# Mutating a nanobody against a PemK/MazF toxin

Our target is a type II toxin-antitoxin system PemK/MazF family toxin from Betaproteobacteria.

Target: MYEAGSIVLIPFPFSDLSSSKRRPVLMLTTADARNDFIAMPLTSKPQPSPSLALTAGPLPEGGHLPLASWIKTDTAFSLSTTQVIKTLGRISEENRIYCVQQFCRYLRQGR

Starting nanobody, numbered sequentially: QVQLQESGGGLVQAGSSLRLACAATGSTSSVNYMGWYRQAPGKQRGMVAIISSDGDTDYADSVKGRFTISRDNAKNTVYLQMNSLKPEDTATYYCHANRMRRFRRIYMETNYWGQGTQVTVSS

Predicted structure:
């Protein structure tokens, strides 16, 4: 089951965001009727604002994050659950809402 | 649009080899990766092997060392060489292409699928 706030692995992220073959992304939404969801990428490289840092280890709503990571809250993917390789865990609802709010703030800047 | 045509499936004995091919036509310039997924009855479709436009590959653990994905850029065709086939490899194999478009900080994925080709491995 793919719930909003889940961190999942996808193949070959498009962009300079990762050198790995599989990249973790945060699901901002659950899947819609077409199995599509909106996600933000995670990176192991420290990021300035806008971002959200996550420590390695247990995640608040289950699962485990293997490396300290930053969610890039100015970047979004429209992805399909068919491309999800595995689920790592789930962040808190509070932190999911924070990521949404940071993306909205970024969009309001018009850049 | 991207259209995908698979070929090369069939019924073989355990230990045999097969080679699948998938030809891509249409708007292929923004294809991020192509590959093969498989689905056995009662199971979810799962990644078998994928190859990026730069030639990087990734494999499911269950097929590493037995399957090799390759591509012919001139023909927009990917191949899956399947060696040492096992009954558990029995599935419908689907060619897949991932198109990724970027608009500033927004990435939009589109996934294209072939009709599927049956691979059956008997013991």
């Amino acid at each position: 089951m793919y719930e909003a706030g889940s961190i999942v692995l996808i193949p070959f992220p498009f962009s300079d965001l990762s050198s790995s073959k599989r990249r973790p992304v945060l699901m901002l939404t659950t899947a819609d009727a077409r199995n599509d969801f909106i996600a933000m990428p995670l990176t192991s490289k420290p990021q300035p604002s806008p971002s959200l840092a996550l420590t390695a280890g247990p995640l608040p709503e289950g699962g485990h994050l293997p490396l300290a990571s930053w969610i890039k809250t100015d970047t979004a993917f429209s992805l399909s659950t068919t491309q999800v390789i595995k689920t790592l865990g789930r962040i808190s609802e509070e932190n999911r809402i924070y990521c949404v709010q940071q993306f909205c703030r970024y969009l309001r800047q018009g850049r | 649009q991207v259209q995908l045509q698979e070929s090369g499936g069939g019924l073989v004995q355990a230990g045999s080899s097969l080679r699948l091919a998938c030809a891509a036509t249409g708007s292929t310039s923004s294809v991020n990766y192509m590959g093969w997924y498989r689905q056995a009855p009662g199971k979810q479709r799962g990644m078998v092997a994928i190859i990026s436009s730069d030639g990087d590959t990734d494999y499911a653990d269950s097929v590493k060392g037995r399957f090799t994905i390759s591509r012919d850029n001139a023909k927009n065709t990917v191949y899956l060489q399947m060696n040492s086939l096992k009954p558990e490899d029995t599935a419908t194999y689907y060619c897949h292409a991932n198109r990724m478009r970027r608009f500033r900080r927004i990435y939009m994925e589109t996934n294209y699928w072939g009709q599927g080709t049956q691979v059956t491995v008997s013991s």

Every structure and every effect on binding here is a computer prediction, not a measurement.

## p.Ile50Val + p.Asp58Ile

We begin with p.Ile50Val + p.Asp58Ile, which is predicted to stabilize the complex. In the binder's CDR2, Asp58 touches target Phe12 and forms a salt bridge with Arg22. Isoleucine gives up that bridge but packs against target Pro11, Phe12, Lys21 and Arg22, while the smaller Val50 keeps Phe12 and loses Pro11. Broader nonpolar packing may outweigh the lost charge pair, though we cannot separate the mutations. This variant becomes the parent, the best design so far, on which we build.

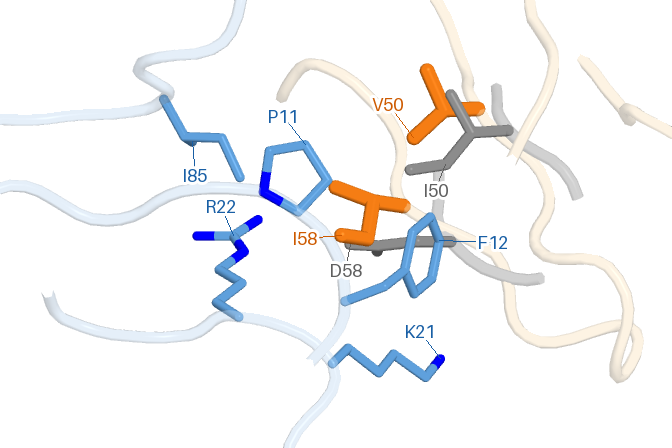
Binder p.Asp58Ile + p.Ile50Val, with old side chains gray, new ones orange, and target Pro11, Phe12, Lys21, Arg22 and Ile85 blue. The close-ups each come from a single predicted structure, whose polar contacts are dashed; the description keeps to bonds found in a majority of the models.

## p.Ile106Arg + p.Glu109Trp

Next, p.Ile106Arg + p.Glu109Trp is a far poorer predicted binder, with no reliable pose. In the parent's CDR3, Ile106 only grazes the target, whereas Glu109 hydrogen-bonds to the backbone of target Ser78 and Ser80 and packs against Leu79. A bulky indole may not fit along that strand. We keep the parent.

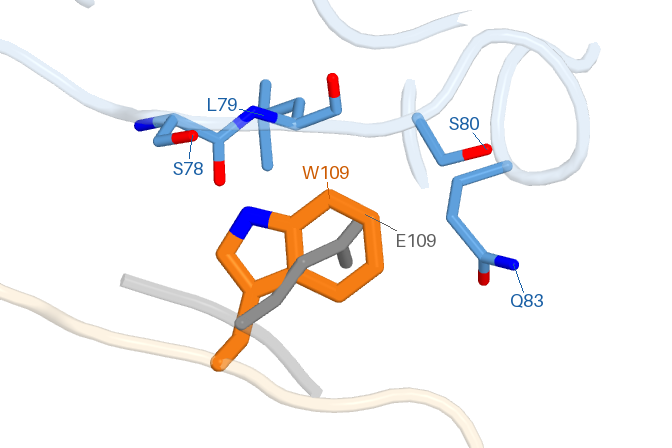
Binder p.Glu109Trp, overlaid on the parent's pose, near target Ser78, Leu79 and Ser80.

## p.Met100Val + p.Glu109Tyr

With p.Met100Val + p.Glu109Tyr, expected affinity falls sharply, and the placement is uncertain. The parent's CDR3 Met100 rests against target Phe14. Valine may be too short to reach it, and tyrosine puts another large ring beside the target strand.

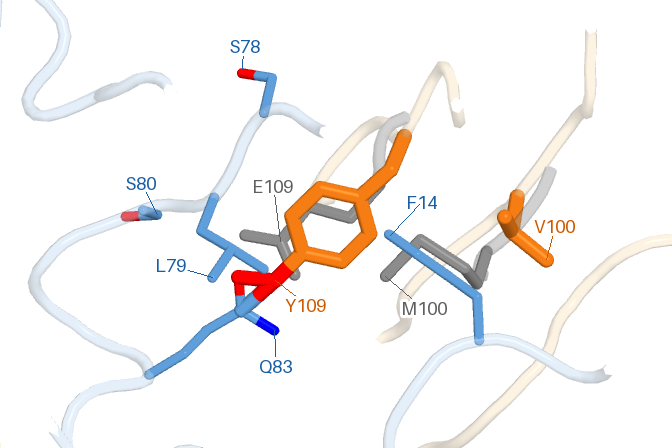
Binder p.Glu109Tyr + p.Met100Val near target Phe14, Ser78, Leu79 and Ser80.

## p.Tyr33His + p.Tyr107Arg

The pair p.Tyr33His + p.Tyr107Arg is predicted to destabilize the complex severely, leaving no trustworthy pose. The binder's CDR1 Tyr33 packs on target Pro11 and Phe12 and hydrogen-bonds to Gln83. Its CDR3 Tyr107 lies against target Phe14, Thr75 and Phe77, pairing backbones with Ala76 and Ser78. More polar replacements probably suit these greasy surfaces less well.

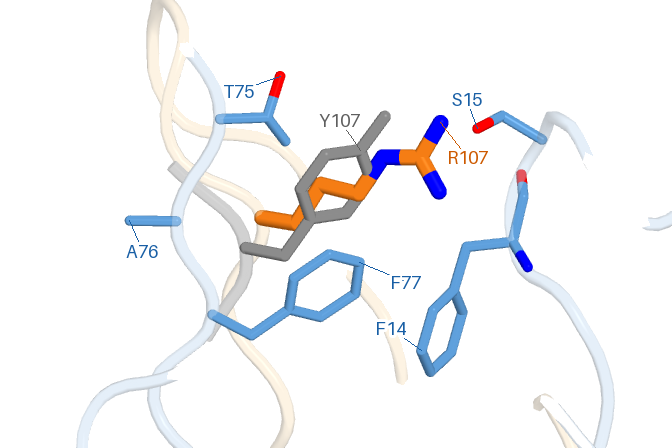
Binder p.Tyr107Arg, overlaid on the parent's pose, near target Phe14, Thr75 and Phe77.

## p.Tyr33Gln + p.Glu109Lys

Here p.Tyr33Gln + p.Glu109Lys is expected to reduce affinity greatly, and no clear binding mode emerges. Glutamine can hydrogen-bond but offers no ring to target Pro11 and Phe12. Lysine reverses the charge at binder position 109, where the parent has no salt bridge, so its role is unclear.

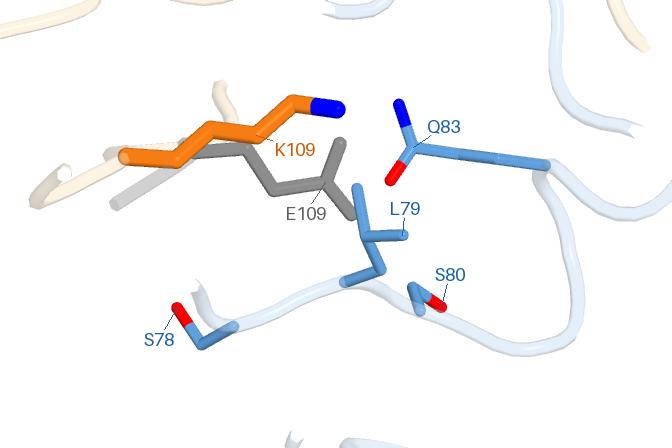
Binder p.Glu109Lys near target Ser78, Leu79, Ser80 and Gln83.

## p.Ile58Gly + p.Arg105Gly

Now p.Ile58Gly + p.Arg105Gly gives a much poorer predicted binder that cannot be placed reliably. The parent's CDR3 Arg105 forms a salt bridge with target Asp74, packs on target Tyr106 and pairs backbones with Ala76. Glycines remove its side chain and that of binder Ile58, and may also loosen the chain.

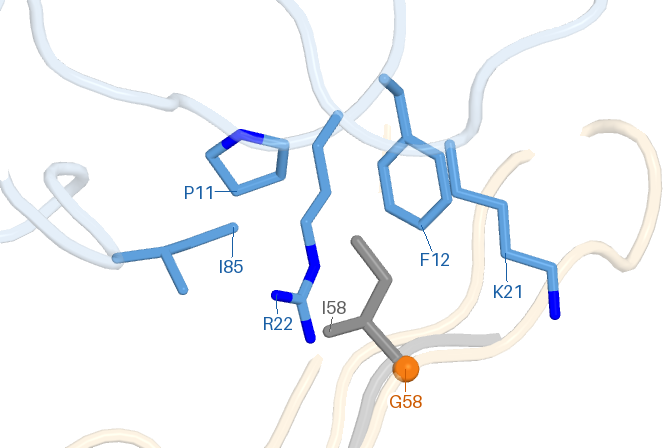
Binder p.Ile58Gly, overlaid on the parent's pose, near target Pro11, Phe12, Lys21 and Arg22.

## p.Asn32Ser + p.Ile58Lys

For p.Asn32Ser + p.Ile58Lys, we see a large predicted destabilization and no dependable pose. Serine shortens the binder's CDR1 Asn32, which touches target Phe14. Lysine brings a positive charge to where isoleucine meets target Lys21 and Arg22, so repulsion is plausible.

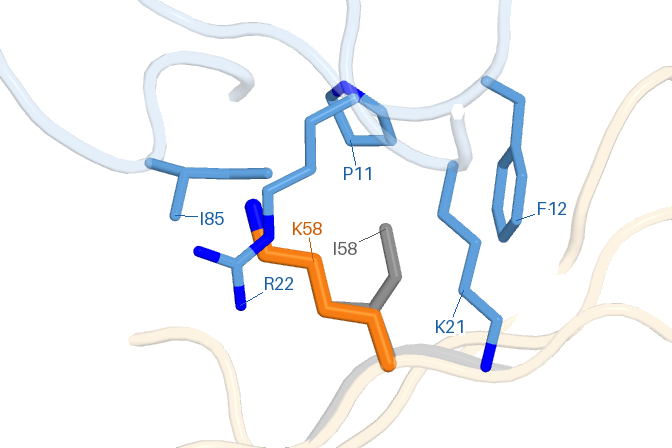
Binder p.Ile58Lys, overlaid on the parent's pose, near target Phe12, Lys21 and Arg22.

## p.Ile51Leu + p.Tyr107Val

The variant p.Ile51Leu + p.Tyr107Val is expected to lose much of its affinity, and its docking is unresolved. The binder's CDR2 Ile51 hardly reaches target Phe12, so suspicion falls on position 107. Valine is hydrophobic, but probably too small to span target Phe14 and Phe77.

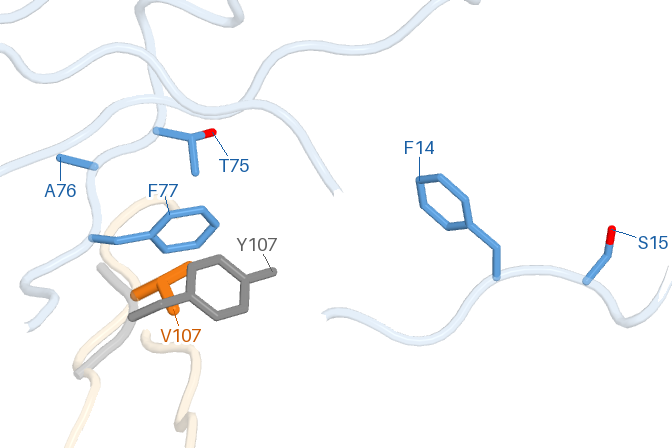
Binder p.Tyr107Val near target Phe14, Thr75 and Phe77.

## p.Arg104Thr + p.Tyr107Asn

Combining p.Arg104Thr + p.Tyr107Asn is predicted to destabilize the complex strongly, with no credible pose. The parent's CDR3 Arg104 hydrogen-bonds to the backbone of target Arg111, a reach threonine may lack. Asparagine, meanwhile, offers a small polar group to the target's phenylalanines.

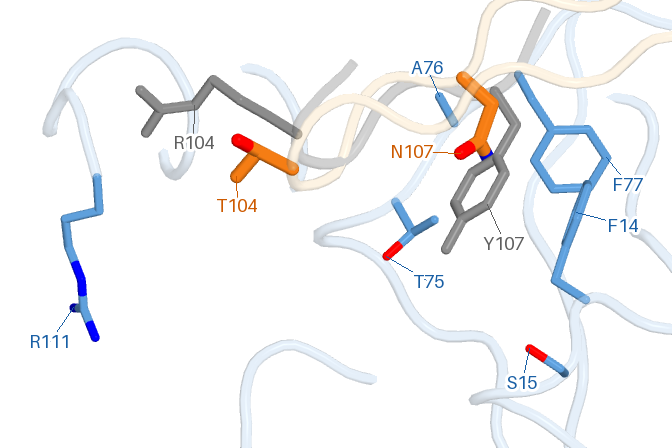
Binder p.Tyr107Asn + p.Arg104Thr near target Phe14, Phe77 and Arg111.

## p.Tyr33Arg + p.Arg105Leu

Predicted affinity drops steeply with p.Tyr33Arg + p.Arg105Leu, and the binder finds no settled position. Leucine cannot replace the salt bridge to target Asp74, while the new arginine brings charge to the nonpolar target Pro11 and Phe12. Either mismatch could be responsible.

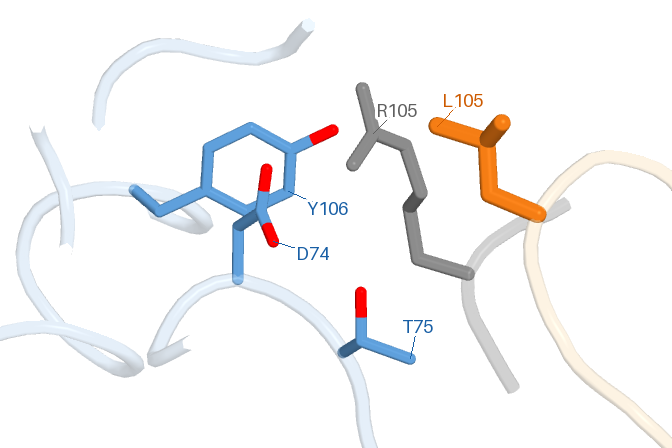
Binder p.Arg105Leu, overlaid on the parent's pose, near target Asp74, Thr75 and Tyr106.

## p.Tyr33Ile + p.Asn98Ala

Our next pair, p.Tyr33Ile + p.Asn98Ala, is a far poorer predicted binder, though we have a pose to inspect. Binder Ile33 keeps target Phe12 but loses Pro11 and the hydrogen bond to Gln83. Binder Val50 picks up Pro11, and CDR3 position 98 stays marginal. This suggests that hydrophobicity alone cannot replace the tyrosine.

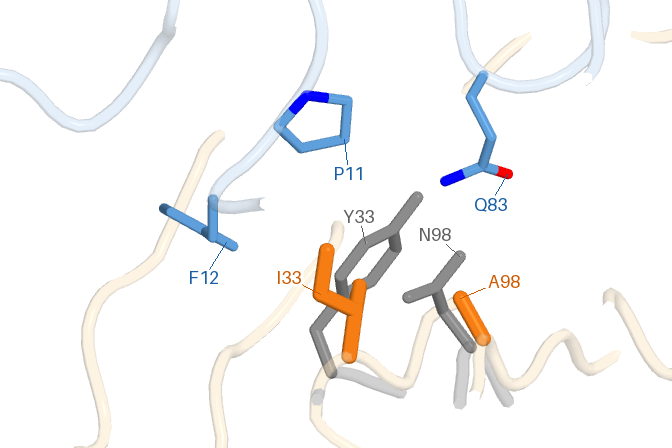
Binder p.Tyr33Ile + p.Asn98Ala near target Pro11, Phe12 and Gln83.

## p.Tyr33Asn + p.Ser52Gly

We expect p.Tyr33Asn + p.Ser52Gly to reduce affinity substantially. Binder Asn33 holds only target Phe12, giving up Pro11 and Gln83. In CDR2, Ser52 packs on that same phenylalanine, but glycine scarcely reaches it. Both mutations appear to thin the packing around one patch.

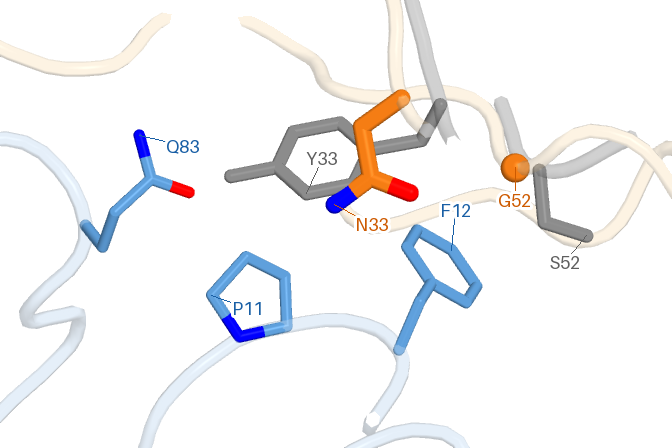
Binder p.Tyr33Asn + p.Ser52Gly near target Pro11, Phe12 and Gln83.

## p.Arg105Lys + p.Tyr107Asp

With p.Arg105Lys + p.Tyr107Asp, the predicted complex is heavily destabilized and its geometry uncertain. Lysine preserves the charge facing target Asp74, though not arginine's shape. Aspartate is the likelier problem, since burying a carboxylate against target Phe14 and Phe77 would be costly.

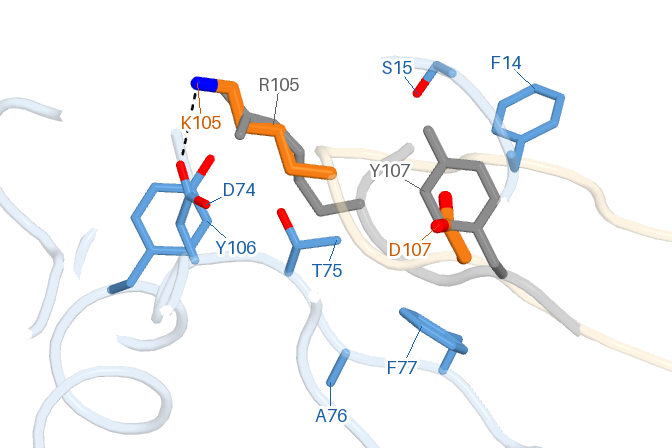
Binder p.Tyr107Asp + p.Arg105Lys near target Phe14, Asp74, Phe77 and Tyr106.

## p.Val50Trp + p.Met108Tyr

Introducing p.Val50Trp + p.Met108Tyr makes a much poorer predicted binder, without a convincing pose. The parent's Val50 already touches target Phe12, so tryptophan may overfill the space. Its CDR3 Met108 merely brushes target Ser78, which tells us little about tyrosine there.

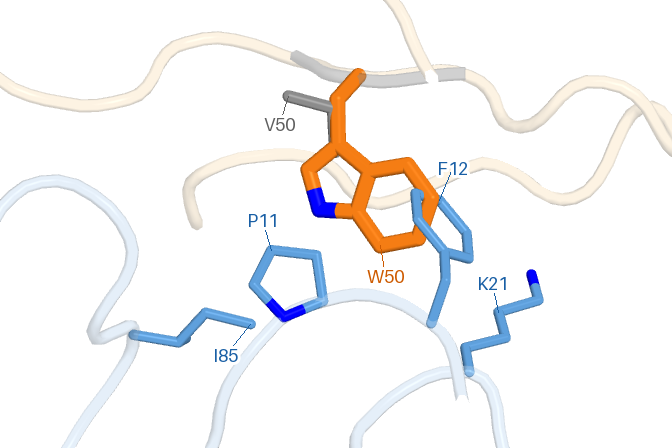
Binder p.Val50Trp, overlaid on the parent's pose, near target Pro11, Phe12, Lys21 and Ile85.

## p.Tyr33Leu + p.Glu109Val

A large loss of affinity is expected for p.Tyr33Leu + p.Glu109Val, and its pose is unreliable. Leucine lacks the flat ring that meets target Pro11 and Phe12. Valine has no polar side chain to offer the target backbone around Ser78 and Ser80. Both losses may matter.

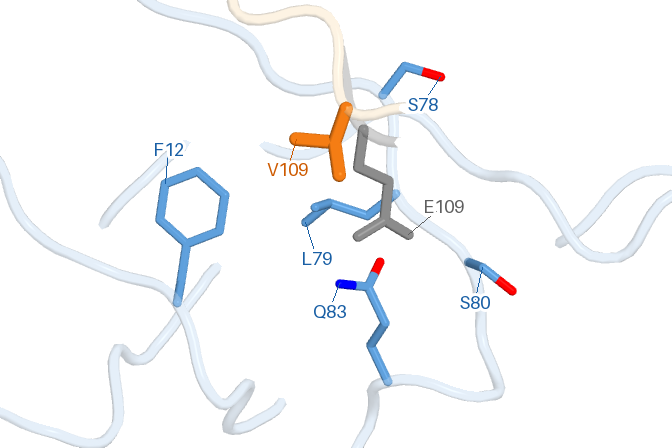
Binder p.Glu109Val near target Ser78, Leu79, Ser80 and Gln83.

## p.Asn32Val + p.Tyr107Met

Turning to p.Asn32Val + p.Tyr107Met, we find marked predicted destabilization and no well-defined placement. Both binder positions touch target Phe14 in the parent. The replacements are nonpolar, but flexible methionine may be a poor substitute for a rigid aromatic face.

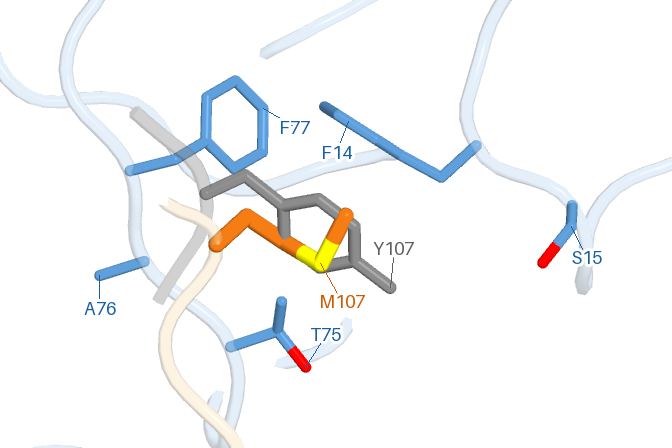
Binder p.Tyr107Met near target Phe14, Thr75 and Phe77.

## p.Val50Ile + p.Glu109Asn

The combination p.Val50Ile + p.Glu109Asn is expected to enhance affinity. Restoring binder Ile50 recovers target Pro11 alongside Phe12. Binder Asn109 still hydrogen-bonds to the backbone of target Ser78 and packs on Leu79, but loses the bond to Ser80.

Elsewhere, binder Ile106 gains packing on target Phe103, and framework Trp113 on target Thr82, while binder Tyr33 and His96 lose their hydrogen bonds to target Gln83. Fuller packing and a compact, neutral residue beside the strand may explain the gain, but neither mutation is tested alone. This becomes the new parent.

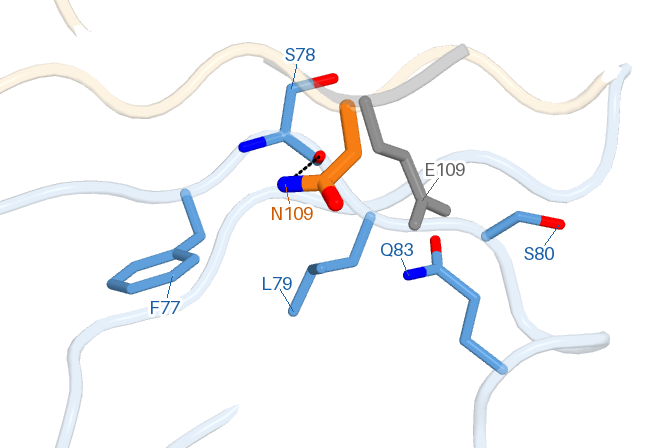
Binder p.Glu109Asn near target Phe77, Ser78, Leu79, Ser80 and Gln83.

## p.Tyr33Phe + p.Ser52Thr

Against this parent, p.Tyr33Phe + p.Ser52Thr is a far poorer predicted binder. Binder Phe33 touches target Pro11 and Gln83 but leaves Phe12. Binder Thr52, Ile50 and Asp56 also lose that ring, and Asn32 loses the hydrogen bond it makes to Phe12's backbone in this parent. New contacts, including binder Met100 on Phe12, apparently do not compensate.

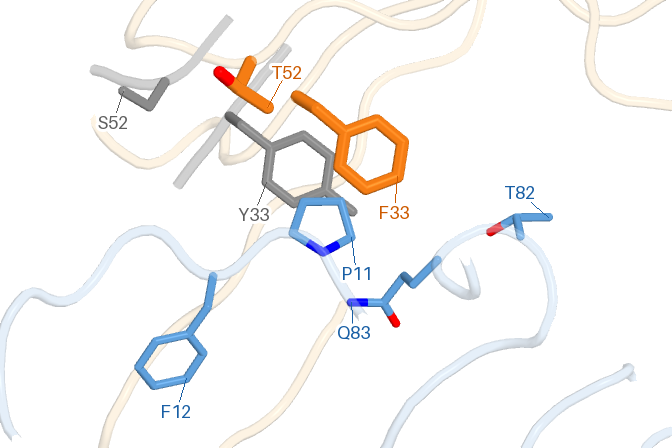
Binder p.Tyr33Phe + p.Ser52Thr near target Pro11, Phe12, Thr82 and Gln83.

## p.Tyr33Phe + p.Asn98Thr

The pairing p.Tyr33Phe + p.Asn98Thr is predicted to destabilize the complex considerably. Binder Phe33 keeps target Pro11 and Phe12 and adds Pro13, while position 98 remains peripheral. Yet binder Ile50 and Ser52 lose Phe12, and Asn32 again loses its hydrogen bond. The tyrosine hydroxyl may help position this patch, although it makes no hydrogen bond to the target in this parent, so the contacts leave the cause open.

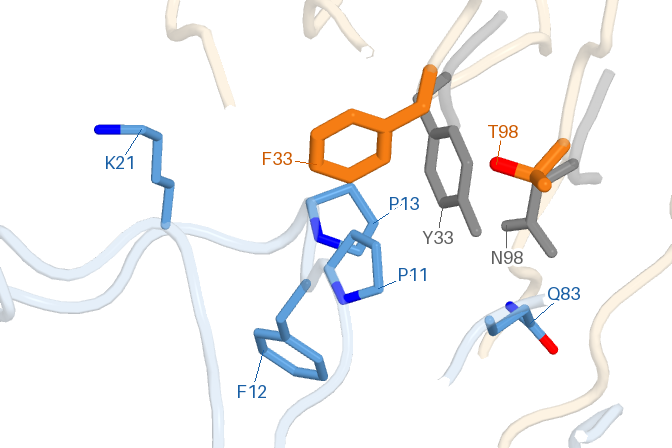
Binder p.Tyr33Phe + p.Asn98Thr near target Pro11, Phe12, Pro13 and Gln83.

## What this target wants

The best design comes from p.Val50Ile + p.Glu109Asn. It has a confidently modelled interface and is a better predicted binder than the start, from which it differs by p.Asp58Ile + p.Glu109Asn.

Final nanobody: QVQLQESGGGLVQAGSSLRLACAATGSTSSVNYMGWYRQAPGKQRGMVAIISSDGDTIYADSVKGRFTISRDNAKNTVYLQMNSLKPEDTATYYCHANRMRRFRRIYMNTNYWGQGTQVTVSS

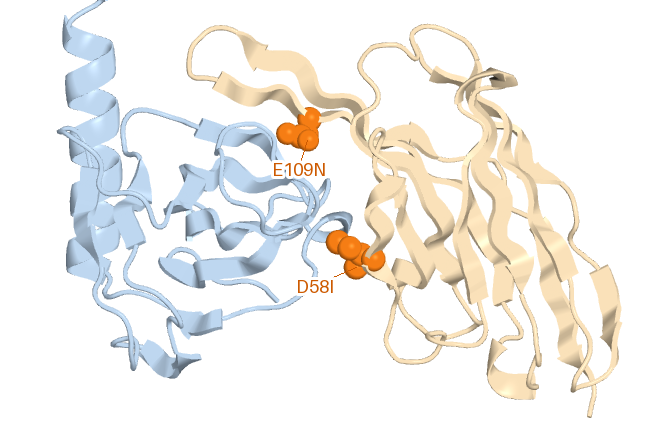
The final complex, with the target pale blue, the binder pale orange and side chains that differ from the start as orange spheres.

The predictions favor close packing around target Pro11 and Phe12, with tyrosine at binder position 33, isoleucines at 50 and 58, and a small serine at 52. Every variant replacing Tyr33 fares much worse, even with phenylalanine.

Along target residues 74 to 79, they favor a CDR3 that hydrogen-bonds to the backbone and presents matching side chains: Arg105 for target Asp74, aromatic Tyr107 for target Phe14 and Phe77, and compact, polar Asn109 beside target Ser78. Binder Met100 adds nonpolar cover over the same phenylalanines.

They disfavor losing either tyrosine or Arg105, large rings at binder positions 50 and 109, lysine or valine at 109, and glycine or positive charge at 58. Because every mutation comes with a partner, these preferences remain inferences from pairs.